# Designing a minibinder for an HTH cro/C1-type domain-containing protein

Target, an HTH cro/C1-type domain-containing protein: MLKDNLVMLRKLKGYSQEQIAEKIGISRQAYAKWENGMTVPDIEKAALLAHVYGITLDSLTKSENVDGVGILPPAPKGKNIWGVAVLGDRGQIVIPKAARDHLGLKSGDRLIVGSDEVGIALLPADYVESMMQELEDMIAGNVS

Starting binder: MSIAERIIVRMLLPRLKELMEKYGLSGMSPEDFARMVLERIKEKLQETSDPERKRRLQALAYFLRKLVEYLQ

Predicted structure:
């Protein structure tokens, strides 16, 4: 619920209660009452929280349950958790169907595989290639 | 910046330099060239009604801005 989402979003951002209270123009004590469920923010303050966290007001008030993960804080706009994939003996995974549908991925599509110290990213190759083609089109036609 | 975004920015820079050479623009810095392309994208977005092309132009602008930040 709202109180649980406030706690999860704040901790995800690494804010103290004092820090988020300052960002939205209230006392830490007033903010703490929202997180404890003793009071609720008015529409103006809820909209400020949604803006600070980069989510919709509707998302701020709803719980999200992801299969295999559990109840999660509302996702930042454009950032989603689609579930858990199991790594097979040959390094294969099944990308969750919801993620495939969201991105329009189909059988035969190519993915660029990258990583950092923590994780692996999969990028639709067509997305990247079409953006690079647009760059060339801008240069060839209109750069001067 | 996410892992995915960092990958795209890293791929964008060498492609941009390749195109600068191809079109005789190697006298500019990559940063100045990226800024010039950003201005062209702003103009093109005003002319473009195709939603798919708009998305590509908006994505390109986003990553060029990130590239400019990286080069500073």
């Amino acid at each position: 619920m709202l109180k649980d989402n406030l706690v999860m979003l704040r901790k995800l951002k690494g804010y103290s209660q004092e820090q988020i209270a300052e960002k939205i123009g209230i006392s830490r004590q007033a903010y703490a009452k929202w997180e404890n469920g003793m009071t609720v923010p008015d529409i103006e303050k809820a909209a400020l929280l949604a803006h600070v966290y980069g989510i919709t007001l509707d998302s701020l008030t709803k719980s999200e349950n992801v299969d295999g993960v559990g109840i999660l804080p509302p996702a930042p706009k454009g950032k989603n958790i689609w579930g858990v994939a199991v790594l097979g003996d040959r390094g294969q995974i099944v990308i969750p169907k919801a993620a495939r549908d969201h991105l329009g991925l189909k059988s035969g599509d190519r993915l660029i595989v990258g990583s950092d110290e923590v994780g692996i990213a999969l990028l639709p190759a067509d997305y990247v290639e079409s953006m690079m083609q647009e760059l060339e089109d801008m240069i060839a036609g209109n750069v001067s | 910046m996410s892992i995915a975004e960092r990958i795209i920015v890293r791929m964008l820079l060498p492609r941009l330099k390749e195109l600068m050479e191809k079109y005789g623009l190697s006298g500019m810095s990559p940063e100045d060239f990226a800024r010039m392309v950003l201005e062209r994208i702003k103009e093109k977005l005003q002319e473009t009604s195709d939603p798919e092309r708009k998305r590509r132009l908006q994505a390109l602008a986003y990553f060029l801005r990130k590239l400019v930040e990286y080069l500073q």

Every structure, gain, loss and tie described here is computed rather than measured.

## The middle of binder helix 1 and its neighbors

Q: Binder Leu12 rests against target Met132. Does Leu12Gln strengthen the binder's hold?

A: No, predicted binding weakens, so the starting design remains the template, the best so far. Gln12 still touches Met132 and adds packing and a backbone hydrogen bond with target Val128, but the salt bridge from binder Arg15 to target Glu136 disappears. A polar amide probably suits this greasy patch poorly.

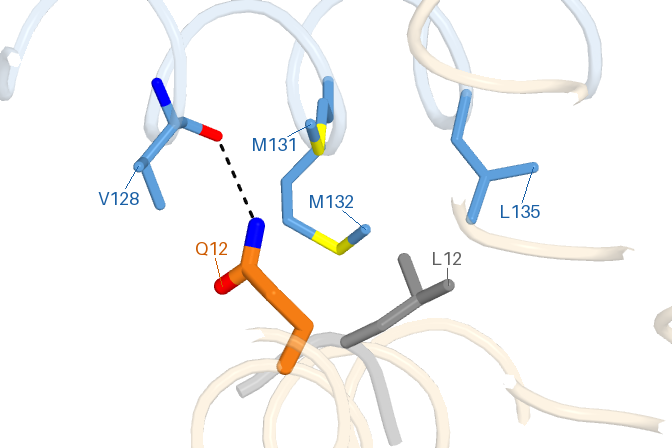
Leu12Gln, with the old side chain gray, the new one orange, and target Val128, Met131, Met132 and Leu135 blue. Each close-up shows one of several predicted models, with close polar atoms joined by dashes; the text follows the consensus of the predictions, so the two can differ.

Q: Binder Leu12 and Phe63 touch target Met132 and Met131 respectively, while Lys22 pairs with target Glu136. Would skipping Leu12Pro/Lys22Tyr/Phe63Leu mean missing a better binder?

A: No, predicted binding falls steeply. The design cannot be placed reliably on the target, so its contacts are unknown. Proline may disrupt the middle of helix 1, though the other swaps could contribute.

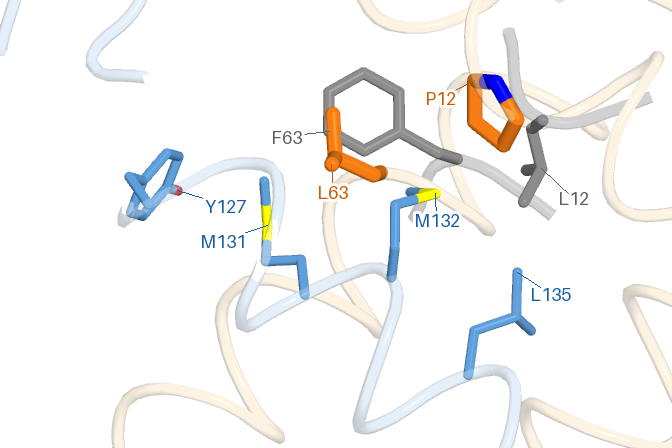
Leu12Pro/Phe63Leu beside target Tyr127, Met131, Met132 and Leu135.

Q: Binder Arg15 touches target Met132 and pairs with Glu136, while Leu16 grazes target Leu135 and Leu57 skims target Glu134 and Met138. Does binding rise after Arg15Ala/Leu16Phe/Leu57Tyr?

A: No, it is predicted to fall. Both new rings settle against the residues the leucines only brushed, but Ala15 loses the salt bridge and hardly reaches Met132. The added packing apparently cannot repay that loss.

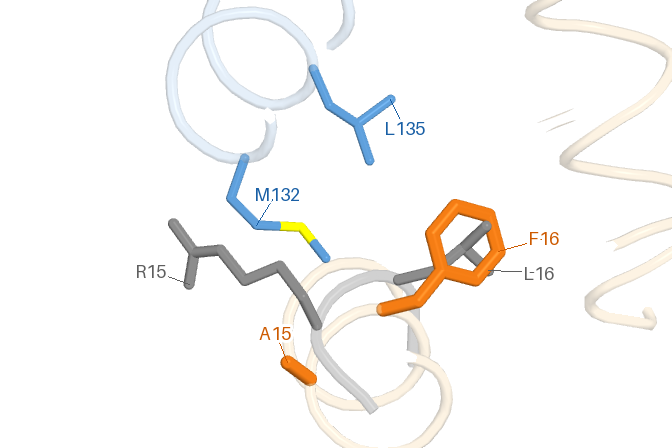
Arg15Ala/Leu16Phe near target Met132 and Leu135, with the old binder overlaid on the new pose.

## The target's strands and adjoining helix

Q: Binder Ile7 lies against Gly114 and Leu123 on the target's strands. How would Ile7Met change engagement?

A: It strengthens predicted engagement, and this design becomes the template. Met7 keeps both contacts and also reaches target Ile112, although binder Ala4 loosens from Leu123. Methionine's longer, unbranched chain probably fits further across this hydrophobic surface.

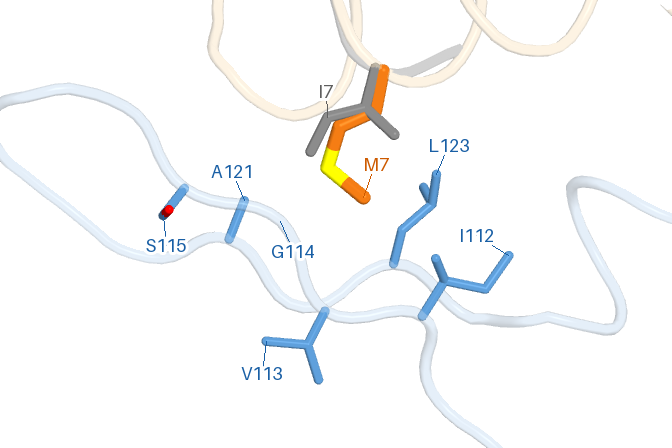
Ile7Met among target residues including Ile112, Gly114 and Leu123.

Q: Binder Met11 touches target Ile112 and Val128. Along the target's helix, binder Val37 meets Leu135 and Met138, and binder Leu60 meets Met131, Glu134 and Leu135. Would Met11Arg/Val37Ala/Leu60Phe improve on the template?

A: No, it is a large predicted setback. Arg11 keeps the same partners, while Ala37 loses Met138 and Phe60 loses Glu134. Placing a charge between hydrophobic residues is a likely cost, but its share cannot be separated from the other swaps.

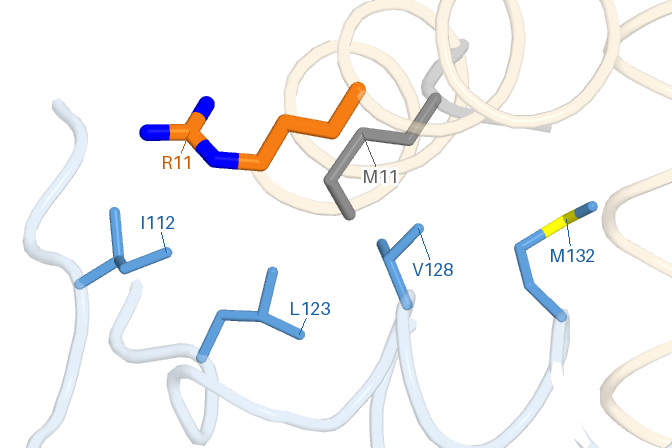
Met11Arg beside target Ile112, Leu123, Val128 and Met132.

Q: Binder Ile3 contacts target Ser115, Asp116, Gly119 and Ala121. Binder Ala4 only brushes target Ala121 and Leu123, as loop residue Leu25 does target Ile139. Does Ile3Leu/Ala4Pro/Leu25Phe strengthen the hold?

A: Yes, predicted binding strengthens, and all three swaps join Met7 in the template. Leu3 keeps the old partners except Gly119, Pro4 settles onto Ala121, and Phe25 still only grazes Ile139. Proline often suits a helix's first turn and may steady this end, but no single swap can take the credit.

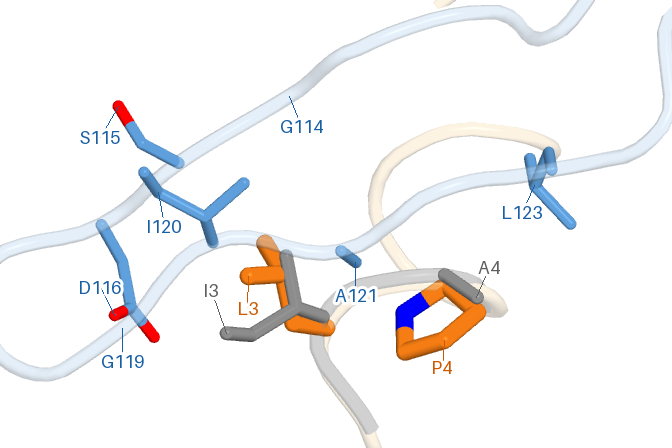
Ile3Leu/Ala4Pro near target Ser115, Asp116, Gly119, Ala121 and Leu123.

Q: On the target's helix, binder Leu12 touches Met132, binder Leu19 spans Leu135, Glu136 and Ile139, and binder Leu57 now presses against Glu134 and Met138. Would leaving out Leu12Tyr/Leu19Met/Leu57Ala mean missing a better binder?

A: No, computed binding declines sharply. Tyr12 and Met19 keep their partners, but Ala57 scarcely reaches its own. Binder Arg15 switches its salt bridge from target Glu136 to Glu129, and binder Arg53 loses its bridge to target Glu134. Thinner packing and disturbed charge pairs may both matter.

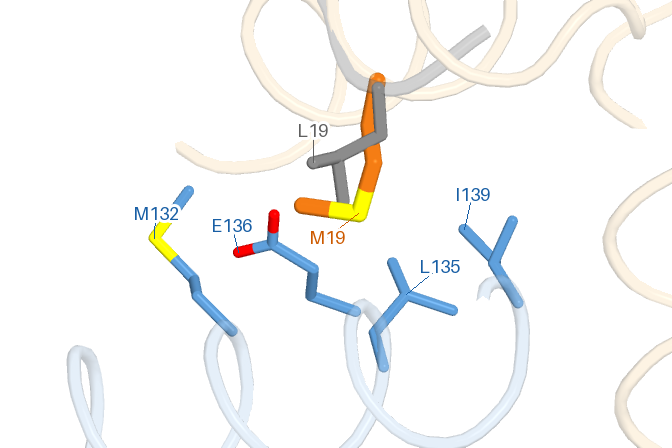
Leu19Met against target Met132, Leu135, Glu136 and Ile139.

Q: Binder Met7 covers target Ile112, Gly114 and Leu123, Phe25 skims target Ile139, and Leu57 contacts target Glu134 and Met138. Does binding rise after Met7Glu/Phe25Ala/Leu57Val?

A: No, predicted binding drops a long way. Glu7 retains only Gly114, Ala25 has no lasting contact, and Val57 keeps both partners. A carboxylate on the hydrophobic strand surface is the likeliest cause, although it is not tested alone.

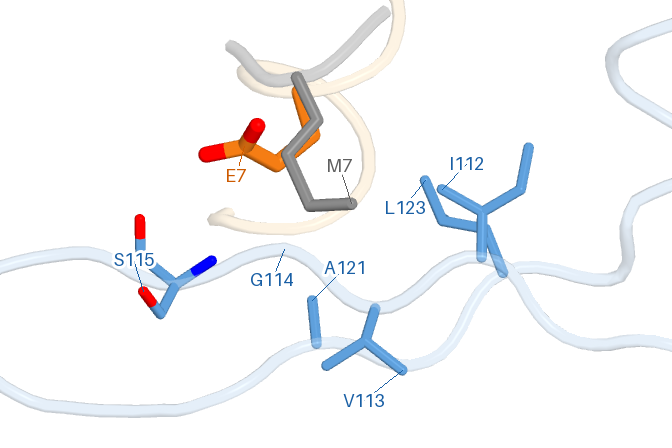
Met7Glu facing target residues including Ile112, Gly114 and Leu123.

## Binder helices 1 and 2 along the target

Q: Binder Met11 touches target Ile112 and Val128, and Lys22 pairs with target Glu136. Binder Arg40 hydrogen-bonds to the backbone of target Met138 and Ile139 and leans on Asn142. How would Met11Leu/Lys22Arg/Arg40Val change engagement?

A: It weakens modelled engagement. Arg22 preserves the salt bridge, but Leu11 makes only glancing contacts, and Val40 touches Met138 without the hydrogen bonds. Reach probably matters at binder positions 11 and 40.

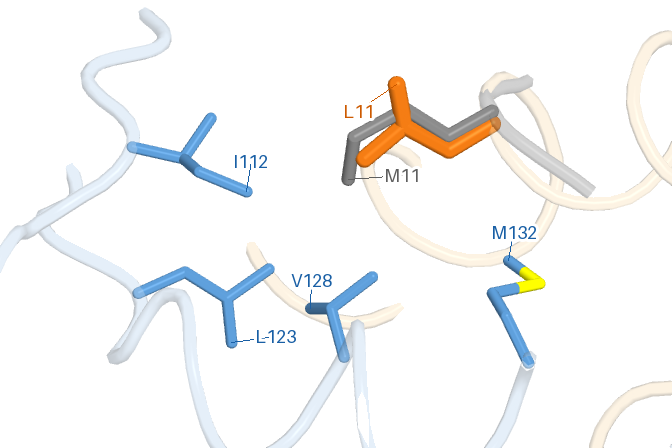
Met11Leu near target Ile112, Leu123, Val128 and Met132.

Q: Binder Pro4 sits on target Ala121, and Lys44 on target Met138. Binder Tyr23 hydrogen-bonds to target Glu136 and lies against it, Ile139, Ala140 and Val143. Would replacing the template with Pro4Phe/Tyr23Asn/Lys44Met be an improvement?

A: No, a major setback is predicted. Phe4 adds target Leu123 and Met44 keeps Met138, but Asn23 retains only Ile139, and binder Lys22 loses its salt bridge. Asparagine seems too small to replace tyrosine's ring and hydroxyl, and removing Pro4 may also hurt.

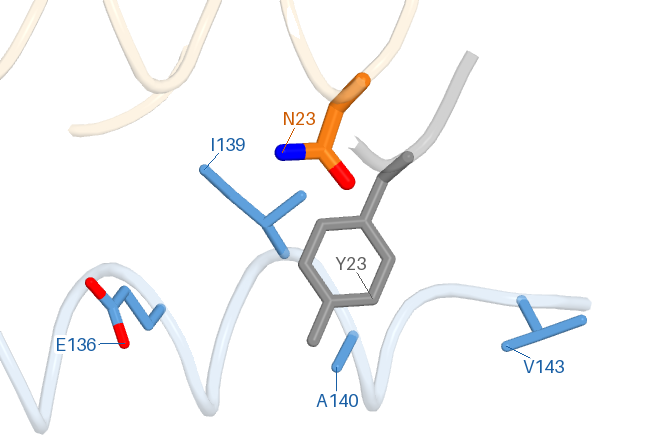
Tyr23Asn beside target Glu136, Ile139, Ala140 and Val143.

Q: Binder Leu3 nestles against target Ser115, Asp116 and Ala121. Does Leu3Asn tighten the binder's grip?

A: No, predicted binding becomes much weaker. Asn3 only brushes those residues and target Gly119, and binder Arg40 loses its hydrogen bond to target Met138. Since isoleucine and leucine both pack here, this lone swap suggests the site needs hydrophobic bulk despite its polar neighbors.

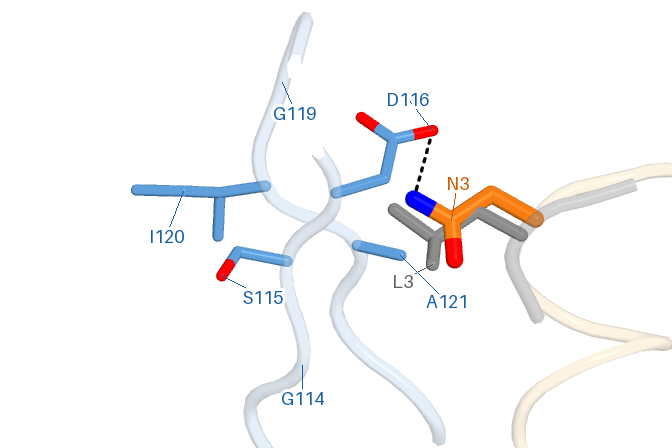
Leu3Asn near target Ser115, Asp116, Gly119 and Ala121.

## The target's acidic residues and the ends of the interface

Q: Binder Arg6 forms a salt bridge with target Asp116. Binder Arg15 and Lys22 both pair with target Glu136, and Arg15 also touches target Met132. Would passing over Arg6Gln/Arg15Leu/Lys22Leu mean missing a better binder?

A: No, it is expected to bind far less well. Leu15 lies against target Met132 and Leu135, but Gln6 and Leu22 find no stable partner. The salt bridges vanish, along with binder Tyr23's hydrogen bond to Glu136. Extra hydrophobic contact seems a poor substitute for this polar network.

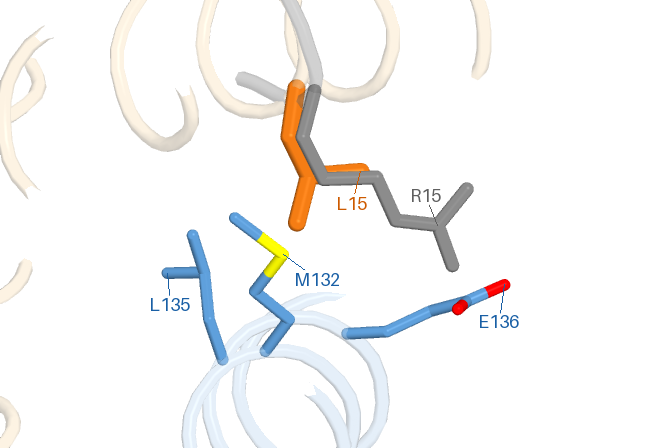
Arg15Leu beside target Met132, Leu135 and Glu136.

Q: Phe33, in binder helix 2, rests on target Ile139. Does binding rise after Phe33Met?

A: No, predicted binding stays about flat, and the template keeps Phe33. Met33 also touches Ile139, while binder Phe25 closes onto target Ile139 and Val143 and binder Leu57 loses target Met138. A flexible hydrophobic chain can apparently stand in for the ring.

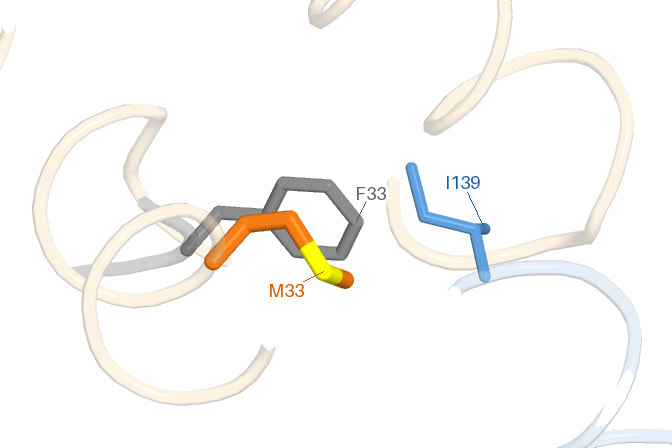
Phe33Met next to target Ile139.

Q: Pro4, near the start of binder helix 1, contacts target Ala121. How would Pro4Val change engagement?

A: It greatly weakens predicted engagement. No trustworthy bound arrangement emerges, so contacts cannot explain the result. Alanine served here in earlier templates, so proline may not be essential. Valine's branching next to the backbone may instead unsettle the first helical turn.

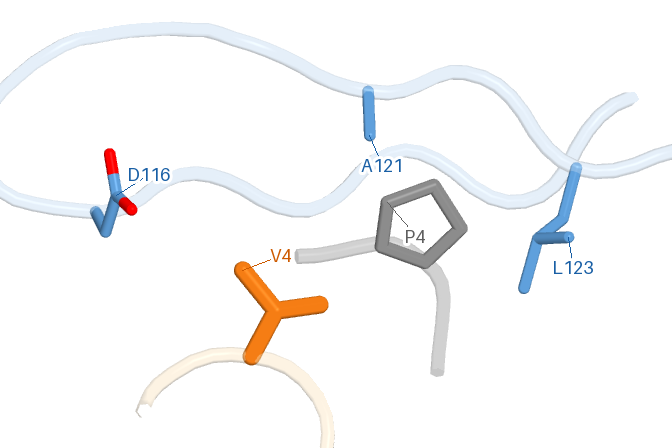
Pro4Val near target Asp116, Ala121 and Leu123, with the variant overlaid on the earlier design's pose.

Q: Binder Arg6 pairs with target Asp116, Met7 covers target Ile112, Gly114 and Leu123, and binder Arg10 has no consistent partner. Would moving to Arg6Glu/Met7Ile/Arg10Ala improve on the template?

A: No, it is a predicted setback. Glu6 puts a negative charge near Asp116, Ile7 gives up Ile112, and Ala10 remains out of contact. Charge repulsion probably adds to the cost of reversing the earlier Ile7Met swap.

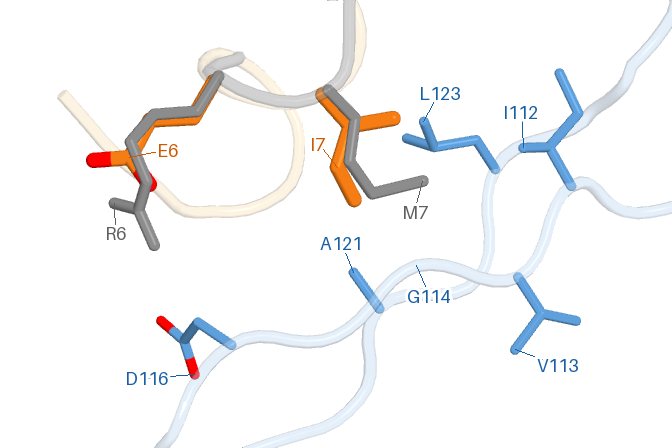
Arg6Glu/Met7Ile near target Ile112, Gly114, Asp116 and Leu123.

Q: Binder Phe33 touches target Ile139, while Arg53 and Arg56 in binder helix 3 form salt bridges with target Glu134. Does Phe33Asp/Arg53Pro/Arg56Glu strengthen the hold?

A: No, computed binding is far weaker. The binder shifts, Asp33 and Pro53 have no lasting contacts, and Glu56 ends up against Ile139. Lost salt bridges, a charge replacing a hydrophobic ring and a proline in helix 3 are all plausible contributors.

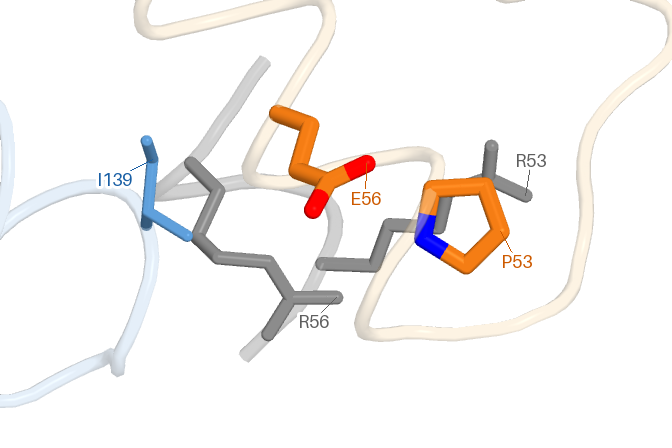
Arg53Pro/Arg56Glu with target Ile139, the old binder overlaid on the new pose.

## The whole interface

The best design carries Ile3Leu/Ala4Pro/Ile7Met/Leu25Phe. It is predicted to bind far better than the start, and its interface is modelled with confidence.

Final binder: MSLPERMIVRMLLPRLKELMEKYGFSGMSPEDFARMVLERIKEKLQETSDPERKRRLQALAYFLRKLVEYLQ

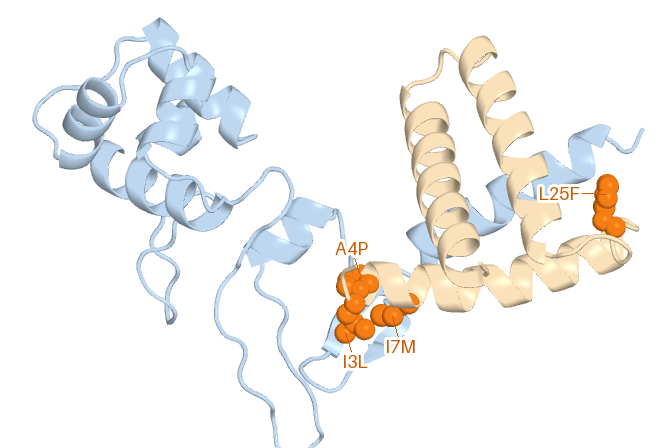
The final complex, with the target pale blue, the binder pale orange and side chains that differ from the start as orange spheres.

Against the target's strands, the predictions favor hydrophobic side chains with enough reach: leucine or a similar residue at binder position 3, and methionine at 7 and probably 11, both extending to target Ile112. Proline suits binder position 4.

Along the target's helix, they favor a hydrophobic face built from binder Leu12, Leu16, Leu19, Leu57, Leu60 and Phe63, with phenylalanine or methionine at 33. This covers target Met131, Met132, Leu135, Met138 and Ile139, while binder Tyr23 and Arg40 add hydrogen bonds. They also favor positive charges opposite the target's acids: binder Arg6 for Asp116, Arg15 and Lys22 for Glu136, and Arg53 and Arg56 for Glu134. Most of these preferences are inferred from combined swaps, so they are less certain than those isolated at binder positions 3, 4, 7, 12 and 33.

The predictions argue against polar or charged residues at binder positions 3, 7, 11 and 12, valine at 4, proline in the middle of a helix, and giving up salt bridges for extra packing.